The target is diaminopimelate epimerase from Actinomycetota: MRFTKYHGIGNDFIMLADPKDSLQMSGEFVRRLCDRHFGIGGDGVIRVAPGTGAAALLMDYVNSDGSIGEMCGNGIRCLAIFAREEGMSDADEIEVDTRSGIKRVWILEDDRVRVDMGAPIFLPAGIPVRWDGPDALHAKVELQDQVVEAACLSMGNPHAALFVDDLDAVPVGVIGPAIEHHEMFPNKTNVEFVTVESPDRVRMRVWERGAGETLACGTGACAAAVASRLLRDTDGRVVVALPGGELELEWTGGVASAAPVLMTGPVTKSFVGEFDPKEYE

The starting design is a minibinder of 63 residues: MRKIRIEDLKGNKFTFIFNPDGEIEFEVELESELSEEFLKHLAENFGVSSDLVESLLEYEKRK

Structure prediction before any mutation:
């Protein structure tokens, strides 16, 4: 079986073309492929198949631990370029069926990919976060030795964004898990640490729910951009710099305005290869 | 025994053989120089030892 290795700003995927929709991916198959010592290595496997109904393509995403992935903004950008290279699509605007619903992506002239990440959710019950009020943009998180303020929102998954003065000095490995597992978050949360550098540029680090500190989180970048616009009066279009690279985020909505977040980022092809699927079953 | 074949963007070909005893064997067909980025990827993602990465770098330097 042939595969292509891609990454979106350091988040790497084993891409499998399945134009006949005949490949089954078990959790064990994916764990073995993603093993960085005895497999190909990757954060996950993405199987690309023909879509059903309105969608042109299907994104079947499985995380490296074998758990089901619903959607990944870095992975869907890789899928868009991969599907074009494999002749599964020749369109610049593509609708992709994901476990989080149908997503729209655009391949730009510079081979960056734009993704409709959907509208943010601010209602505390919809995040979810245990917080009284119409939103949790100024939520107080009581830690063992301090109280921090977090802007809480959902991009389909929960986020807690914290504005910090010195991003490089933040003890992410201490504060991140303390907030992730805090009782206020019944489903845990991703934790973004954000510094606003200018009206059109922010930097962030992220403690991802269930993963720890990562190089890149697409929904985390969306949460950082939305929180920055609402609470730090940044522009409707900003660059979000992560350790793995830069994403461009555009959001012109508000707490009462259902506007999508548009995320644009690069796609990097690393290599191609092949393996016998029976050796990984 | 598990086998993975890869080709980088410059046409260099690698075959990795993962033996049941945990030993990793490889074969390489070089078309051009290896990029530092790809060498880092090999070190991070195929169970390739730092000794193997150093051997590949030394081979490239001799060309």
């Amino acid at each position: 079986m042939r595969f292509t290795k891609y990454h979106g700003i350091g988040n790497d995927f084993i891409m499998l073309a399945d134009p006949k929709d005949s490949l089954q991916m078990s959790g064990e198959f994916v764990r073995r492929l993603c093993d960085r010592h005895f497999g190909i290595g990757g954060d996950g496997v993405i199987r690309v198949a023909p879509g059903t109904g309105a969608a042109a393509l299907l994104m079947d995403y499985v995380n490296s631990d074998g758990s089901i992935g619903e959607m990944c903004g870095n992975g869907i950008r890789c899928l868009a370029i991969f599907a074009r290279e494999e002749g599964m699509s020749d369109a610049d605007e593509i609708e992709v069926d994901t476990r989080s619903g149908i997503k729209r992506v655009w391949i730009l002239e510079d081979d960056r990919v734009r993704v409709d990440m959907g509208a943010p959710i601010f209602l505390p019950a919809g995040i979810p976060v245990r917080w009284d009020g119409p939103d949790a943009l100024h939520a107080k998180v009581e830690l063992q030795d301090q109280v921090v303020e977090a802007a809480c929102l959902s991009m389909g998954n929960p986020h807690a964004a914290l504005f910090v003065d010195d991003l490089d000095a933040v003890p992410v490995g201490v504060i991140g898990p303390a907030i992730e597992h805090h009782e206020m978050f019944p489903n845990k949360t991703n934790v973004e640490f954000v510094t606003v550098e200018s009206p059109d540029r922010v930097r962030m680090r992220v403690w991802e729910r269930g993963a720890g500190e990562t190089l890149a989180c697409g929904t985390g970048a969306c949460a950082a951009a939305v929180a920055s616009r609402l609470l730090r009066d940044t522009d409707g279009r900003v660059v979000v710099a992560l350790p793995g690279g830069e994403l461009e985020l555009e959001w012109t909505g508000g707490v009462a305005s259902a506007a999508p977040v548009l995320m644009t980022g690069p796609v990097t092809k690393s290599f191609v290869g092949e393996f016998d699927p029976k050796e990984y079953e | 025994m598990r086998k993975i074949r890869i080709e980088d963007l410059k046409g260099n070909k690698f075959t990795f053989i993962f033996n049941p005893d945990g030993e990793i064997e490889f074969e390489v067909e070089l078309e051009s120089e290896l990029s530092e980025e790809f060498l880092k990827h090999l070190a991070e993602n195929f169970g390739v030892s730092s000794d193997l990465v150093e051997s590949l770098l030394e081979y490239e330097k001799r060309k």

The site has two adjoining parts: a target strand around Phe271, Val272 and Glu274, and a target loop running from Arg36 to Gly41. The binder's first strand pairs with the target strand through backbone hydrogen bonds, its second strand meets the loop, and its first helix spans both parts. All structures and outcomes here are computed predictions, not measurements.

## Candidate 1: Lys3Asn/Ile6Pro/Leu9Glu/Glu37Leu

In the binder, the Lys3 backbone hydrogen-bonds to target Glu279, Ile6 rests against target Phe3, Phe271 and Gly273, and Leu9 meets target Lys269. Glu37 has no steady partner.

Incorporating these swaps is predicted to reduce affinity. No reliable pose emerges. Proline lacks a backbone NH and could disrupt strand pairing, although its effect is not isolated.

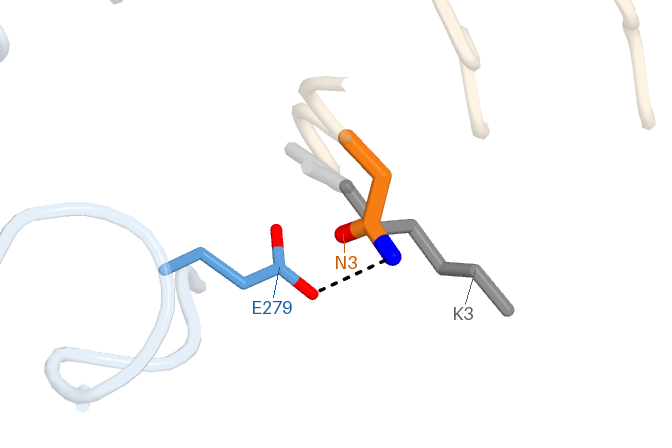
Binder Lys3Asn beside target Glu279, with the old side chain gray, the new one orange and the target blue. Dashes in these pictures mark polar contacts in a single prediction; the text follows the consensus of the predictions, so the two can differ.

## Candidate 2: Arg5Tyr/Val53Ile

Binder Arg5 engages target Glu274 through backbone pairing, packing and a salt bridge. Val53, in the binder's second helix, makes no lasting target contact.

In predicted binding, this variant is improved, and it becomes the running best. Tyr5 keeps the pairing and packing without the salt bridge, Ile53 finds no steady partner, and binder Gly47 loses a backbone bond to target His37. The contacts do not explain the gain.

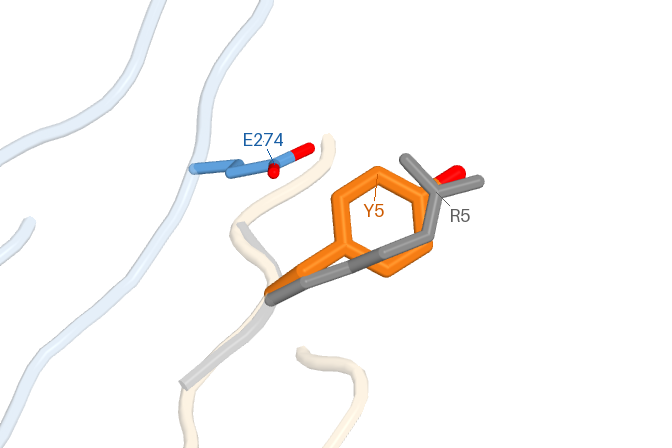
Binder Arg5Tyr beside target Glu274.

## Candidate 3: Asp8Ser/Phe18Leu

Binder Asp8 grazes target Phe271, while Phe18, on the binder's second strand, lies against target Phe38.

The computed verdict is a large loss. The binder cannot be placed with confidence, leaving it unclear which swap is responsible.

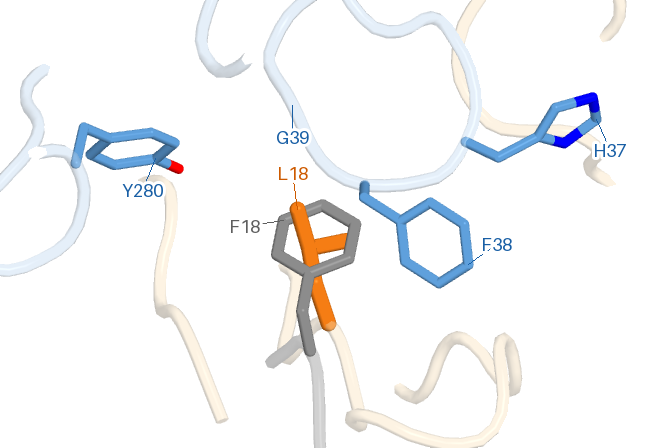
Binder Phe18Leu with target His37, Phe38, Gly39 and Tyr280.

## Candidate 4: Glu7Phe/Phe18Leu

Binder Glu7 pairs its backbone with target Val272, and binder Phe18 again starts against target Phe38.

Adding these swaps is expected to make binding much weaker. There is no dependable pose to inspect. Leu18 is shared with the previous candidate, but neither tests it alone.

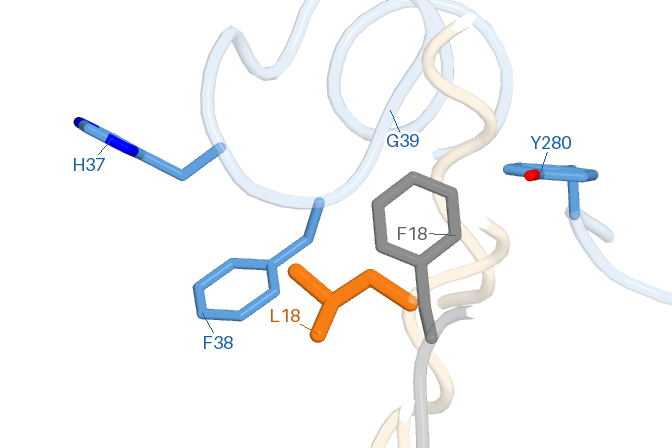
Binder Phe18Leu near target Phe38 and Gly39.

## Candidate 5: Ile4Trp/Glu44Asp

Ile4, on the binder's first strand, nestles among target Phe3, Gly39, Ile40 and Tyr280. Glu44, on its first helix, brushes target Arg36.

Predicted binding after these swaps is far weaker. The pose is uncertain. Tryptophan may be too bulky for the hydrophobic space that isoleucine fills, though Asp44 could also contribute.

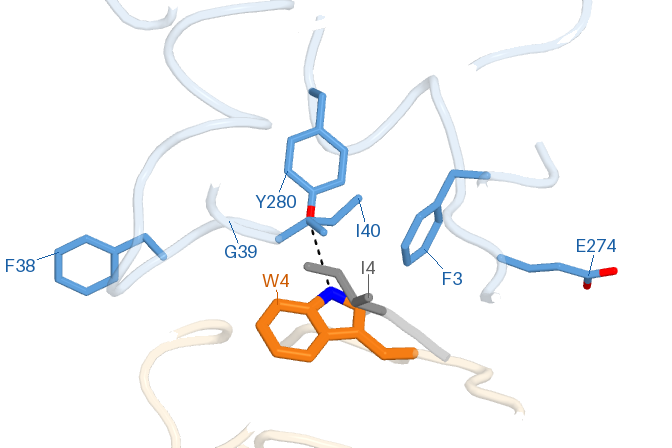
Binder Ile4Trp among target Phe3, Gly39, Ile40 and Tyr280.

## Candidate 6: Glu44Lys

This swap reverses the charge of binder Glu44, which only skims target Arg36.

With Glu44Lys, the complex is predicted to form about as readily, and the running best stands. Lys44 makes a salt bridge to target Asp12 and leans on target Arg36. Binder Lys3 gains a backbone bond to target Tyr280, and binder Phe18 reaches target His37. Repulsion between the lysine and the nearby arginine may offset these additions.

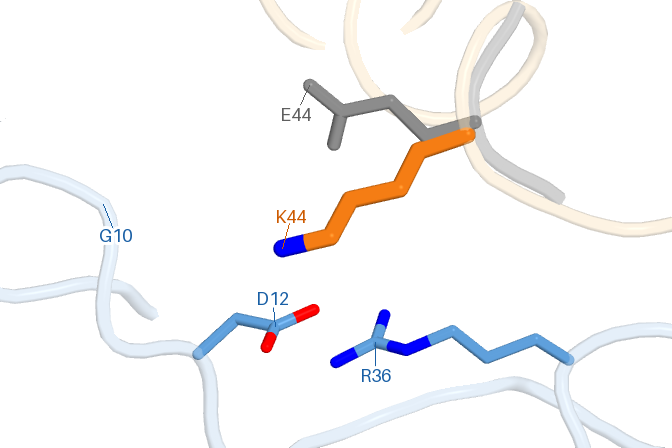
Binder Glu44Lys with target Gly10, Asp12 and Arg36.

## Candidate 7: Phe38Tyr/Asn45Gln

On the binder's first helix, Phe38 contacts target Phe271, while Asn45 lies against target Arg36 and hydrogen-bonds to it.

Incorporating the pair is predicted to reduce affinity sharply. No trustworthy pose results. Both swaps enlarge side chains facing the target, so crowding is plausible.

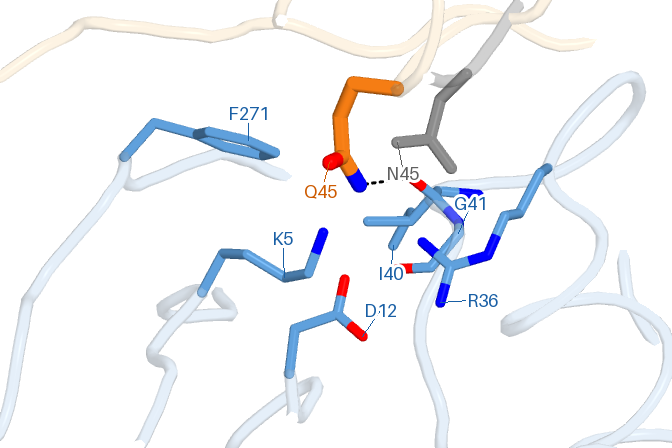
Binder Asn45Gln with target Lys5, Arg36, Gly41 and Phe271.

## Candidate 8: Arg2Met/Phe18Tyr/Glu37Ala/Phe38Tyr

Binder Arg2 rests on target Glu279 and Tyr280, near the like charge of target Arg32. Binder Glu37 hydrogen-bonds to target His7 and touches target Thr268. The binder's Phe18 and Phe38 meet target Phe38 and Phe271, respectively.

In modelled binding, this variant is severely impaired, and its contacts cannot be assigned. Binder Tyr38 recurs, suggesting that its hydroxyl may suit the aromatic contact poorly, but the other swaps confound that reading.

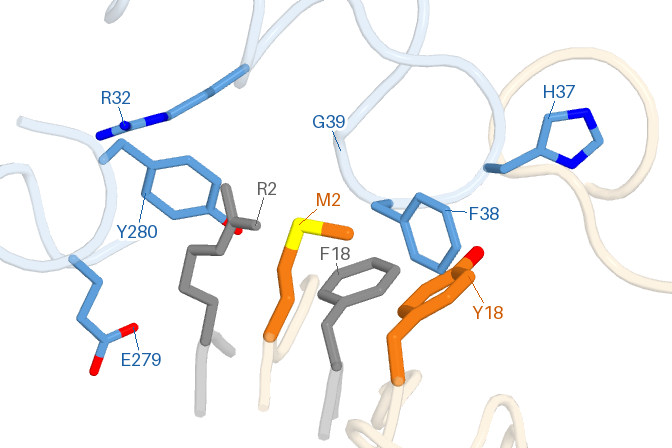
Binder Arg2Met/Phe18Tyr with target Arg32, Phe38, Glu279 and Tyr280.

## Candidate 9: Ile6Val/Phe18Leu/Asn45Ser/Gly47Ala

Binder Ile6 contacts target Phe271, and binder Phe18 contacts target Phe38. Binder Asn45 hydrogen-bonds to target Arg36, while Gly47, just beyond the helix, grazes target Arg36 and His37.

The computed verdict is a gain, and all four swaps enter the running best. Val6 keeps its partner, Leu18 covers target Phe38 and Gly39, and Ala47 settles against target Arg36. Ser45 touches target Phe271 and hydrogen-bonds to target Lys5, to the backbone of target Ile40 and Gly41, and through its own backbone to target Arg36. Binder Arg2 and Glu44 gain hydrogen bonds to the target loop, while binder His41 leaves target Phe271.

Serine's short reach may fit its hydroxyl neatly against the loop, though no swap earns sole credit. Leucine at binder position 18 is evidently acceptable in this setting.

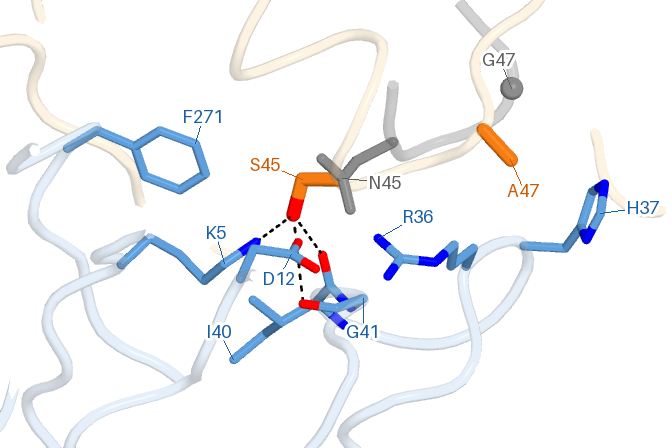
Binder Asn45Ser/Gly47Ala with target Lys5, Arg36, Ile40 and Gly41.

## Candidate 10: Val6Ala/Glu37His

Binder Val6 sits against target Phe271, and binder Glu37 lightly touches target Thr268.

Adding these swaps is expected to make binding much weaker. Ala6 still reaches the ring, and His37 hydrogen-bonds to the backbone of target Lys269. The contacts alone do not explain the loss, although alanine probably buries less hydrophobic surface.

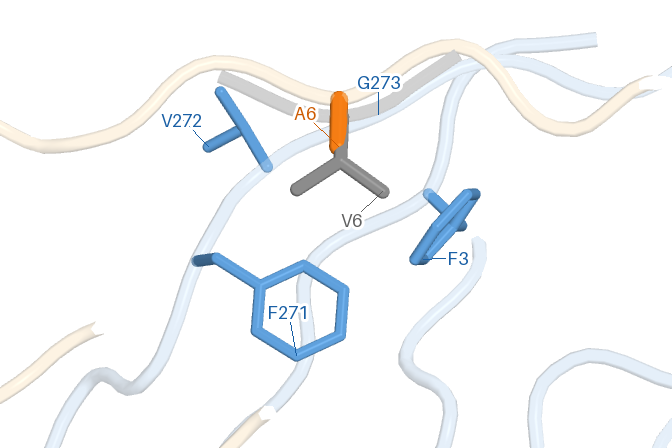
Binder Val6Ala with target Phe3 and Phe271.

## Candidate 11: Val6Ile/Glu44Lys

Binder Val6 meets target Phe271, while the backbone of binder Glu44 hydrogen-bonds to target Arg36.

Predicted binding after these swaps is stronger, and both are carried forward. Each position keeps its contact, and binder His41 returns to target Phe271. Since Glu44Lys alone is neutral in an earlier background, fuller packing by isoleucine is a reasonable explanation, but the lysine may now help too.

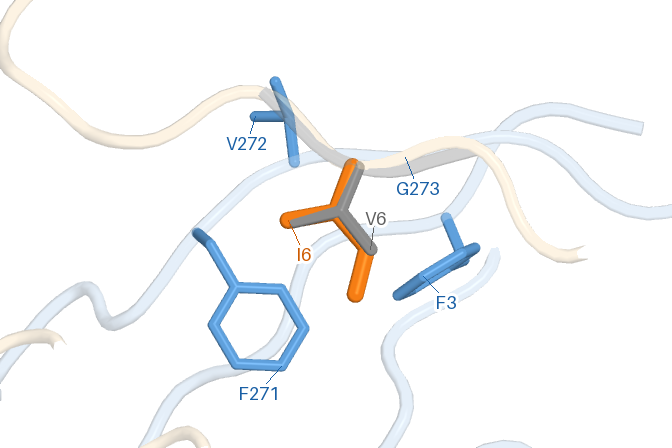
Binder Val6Ile with target Phe3 and Phe271.

## Candidate 12: Glu37Thr/Ser45Gln

Binder Glu37 brushes target Thr268. Binder Ser45 hydrogen-bonds to target Lys5, Ile40 and Gly41 and touches target Phe271.

With these swaps, the complex is predicted to form far less readily. No convincing pose remains. Glutamine may be too long for this polar niche, consistent with candidate 7, though neither case isolates it.

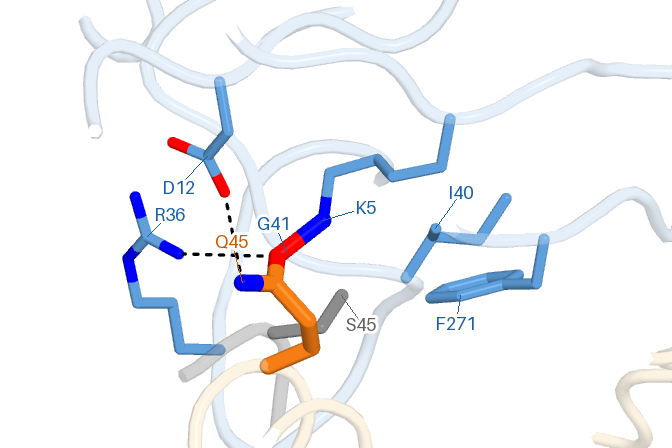
Binder Ser45Gln with target Lys5, Ile40, Gly41 and Phe271.

## Candidate 13: Asn19Tyr

Asn19, on the binder's second strand, makes glancing contact with target Phe38.

Incorporating Asn19Tyr is predicted to boost affinity, and it joins the running best. Tyr19 itself still only grazes the ring, but binder Arg2 and Pro20 now lie against it, and binder Ile4 meets target Gly39. The benefit seems indirect, perhaps because tyrosine favors strand geometry and helps seat its neighbors.

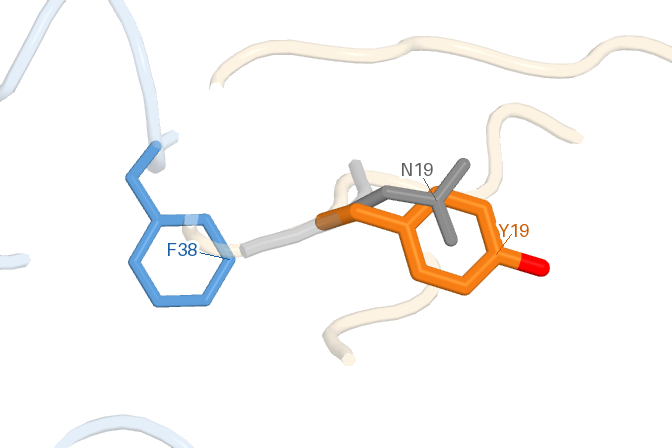
Binder Asn19Tyr beside target Phe38.

## Candidate 14: Ile6Val/Leu9Pro

Binder Ile6 rests on target Phe271, and Leu9, in the following loop, on target Lys269.

In predicted binding, this variant is greatly impaired. Val6 keeps its contact, but Pro9 merely skims target Ser270. Binder Arg2 and Pro20 lose their packing against target Phe38, and binder His41 loses a hydrogen bond to target Ser270, although binder Ala47 reaches target His37. Since valine is tolerated in candidate 9, a loop distorted by proline is the likelier cause.

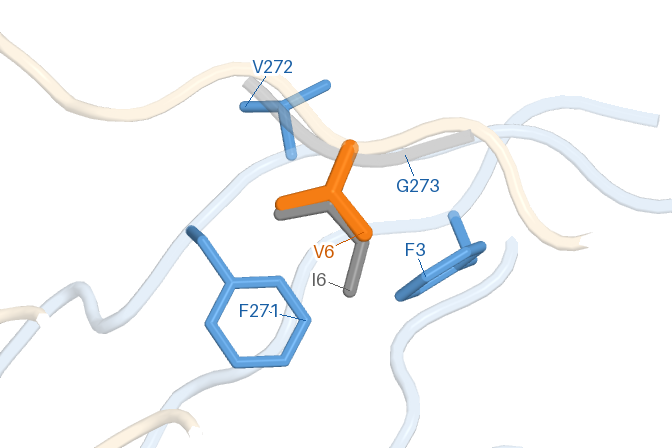
Binder Ile6Val with target Phe3 and Phe271.

## What the predictions favor

The overall best is candidate 13, predicted to bind far better than the start through Arg5Tyr/Phe18Leu/Asn19Tyr/Glu44Lys/Asn45Ser/Gly47Ala/Val53Ile: MRKIYIEDLKGNKFTFILYPDGEIEFEVELESELSEEFLKHLAKSFAVSSDLIESLLEYEKRK

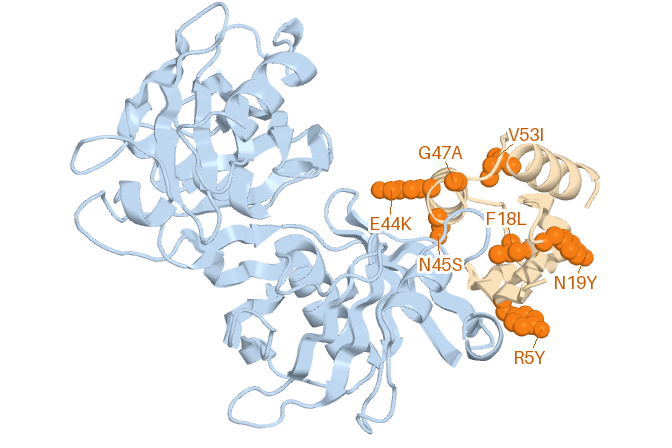
The final complex, with the target pale blue, the binder pale orange and side chains that differ from the start as orange spheres.

The predictions favor a binder strand whose positions 5 and 7 pair with the backbone of target Glu274 and Val272. Branched hydrophobic side chains support it, with binder Ile4 against target Phe3, Gly39 and Ile40, and binder Ile6 against target Phe271. That ring also receives binder Phe38 and His41, while target Phe38 gathers binder Arg2, Leu18 and Pro20, apparently helped by Tyr19.

On the binder helix, the favored combination has a small hydrogen-bonding serine at 45, facing target Lys5 and the loop backbone, and a lysine at 44, which forms a salt bridge with target Asp12 in the final model. Binder Ala47 follows, resting on target Arg36.

The predictions disfavor binders carrying proline at 6 or 9, alanine at 6, tryptophan at 4, tyrosine at 38 or glutamine at 45, although each of these cautions rests on swaps made in combination.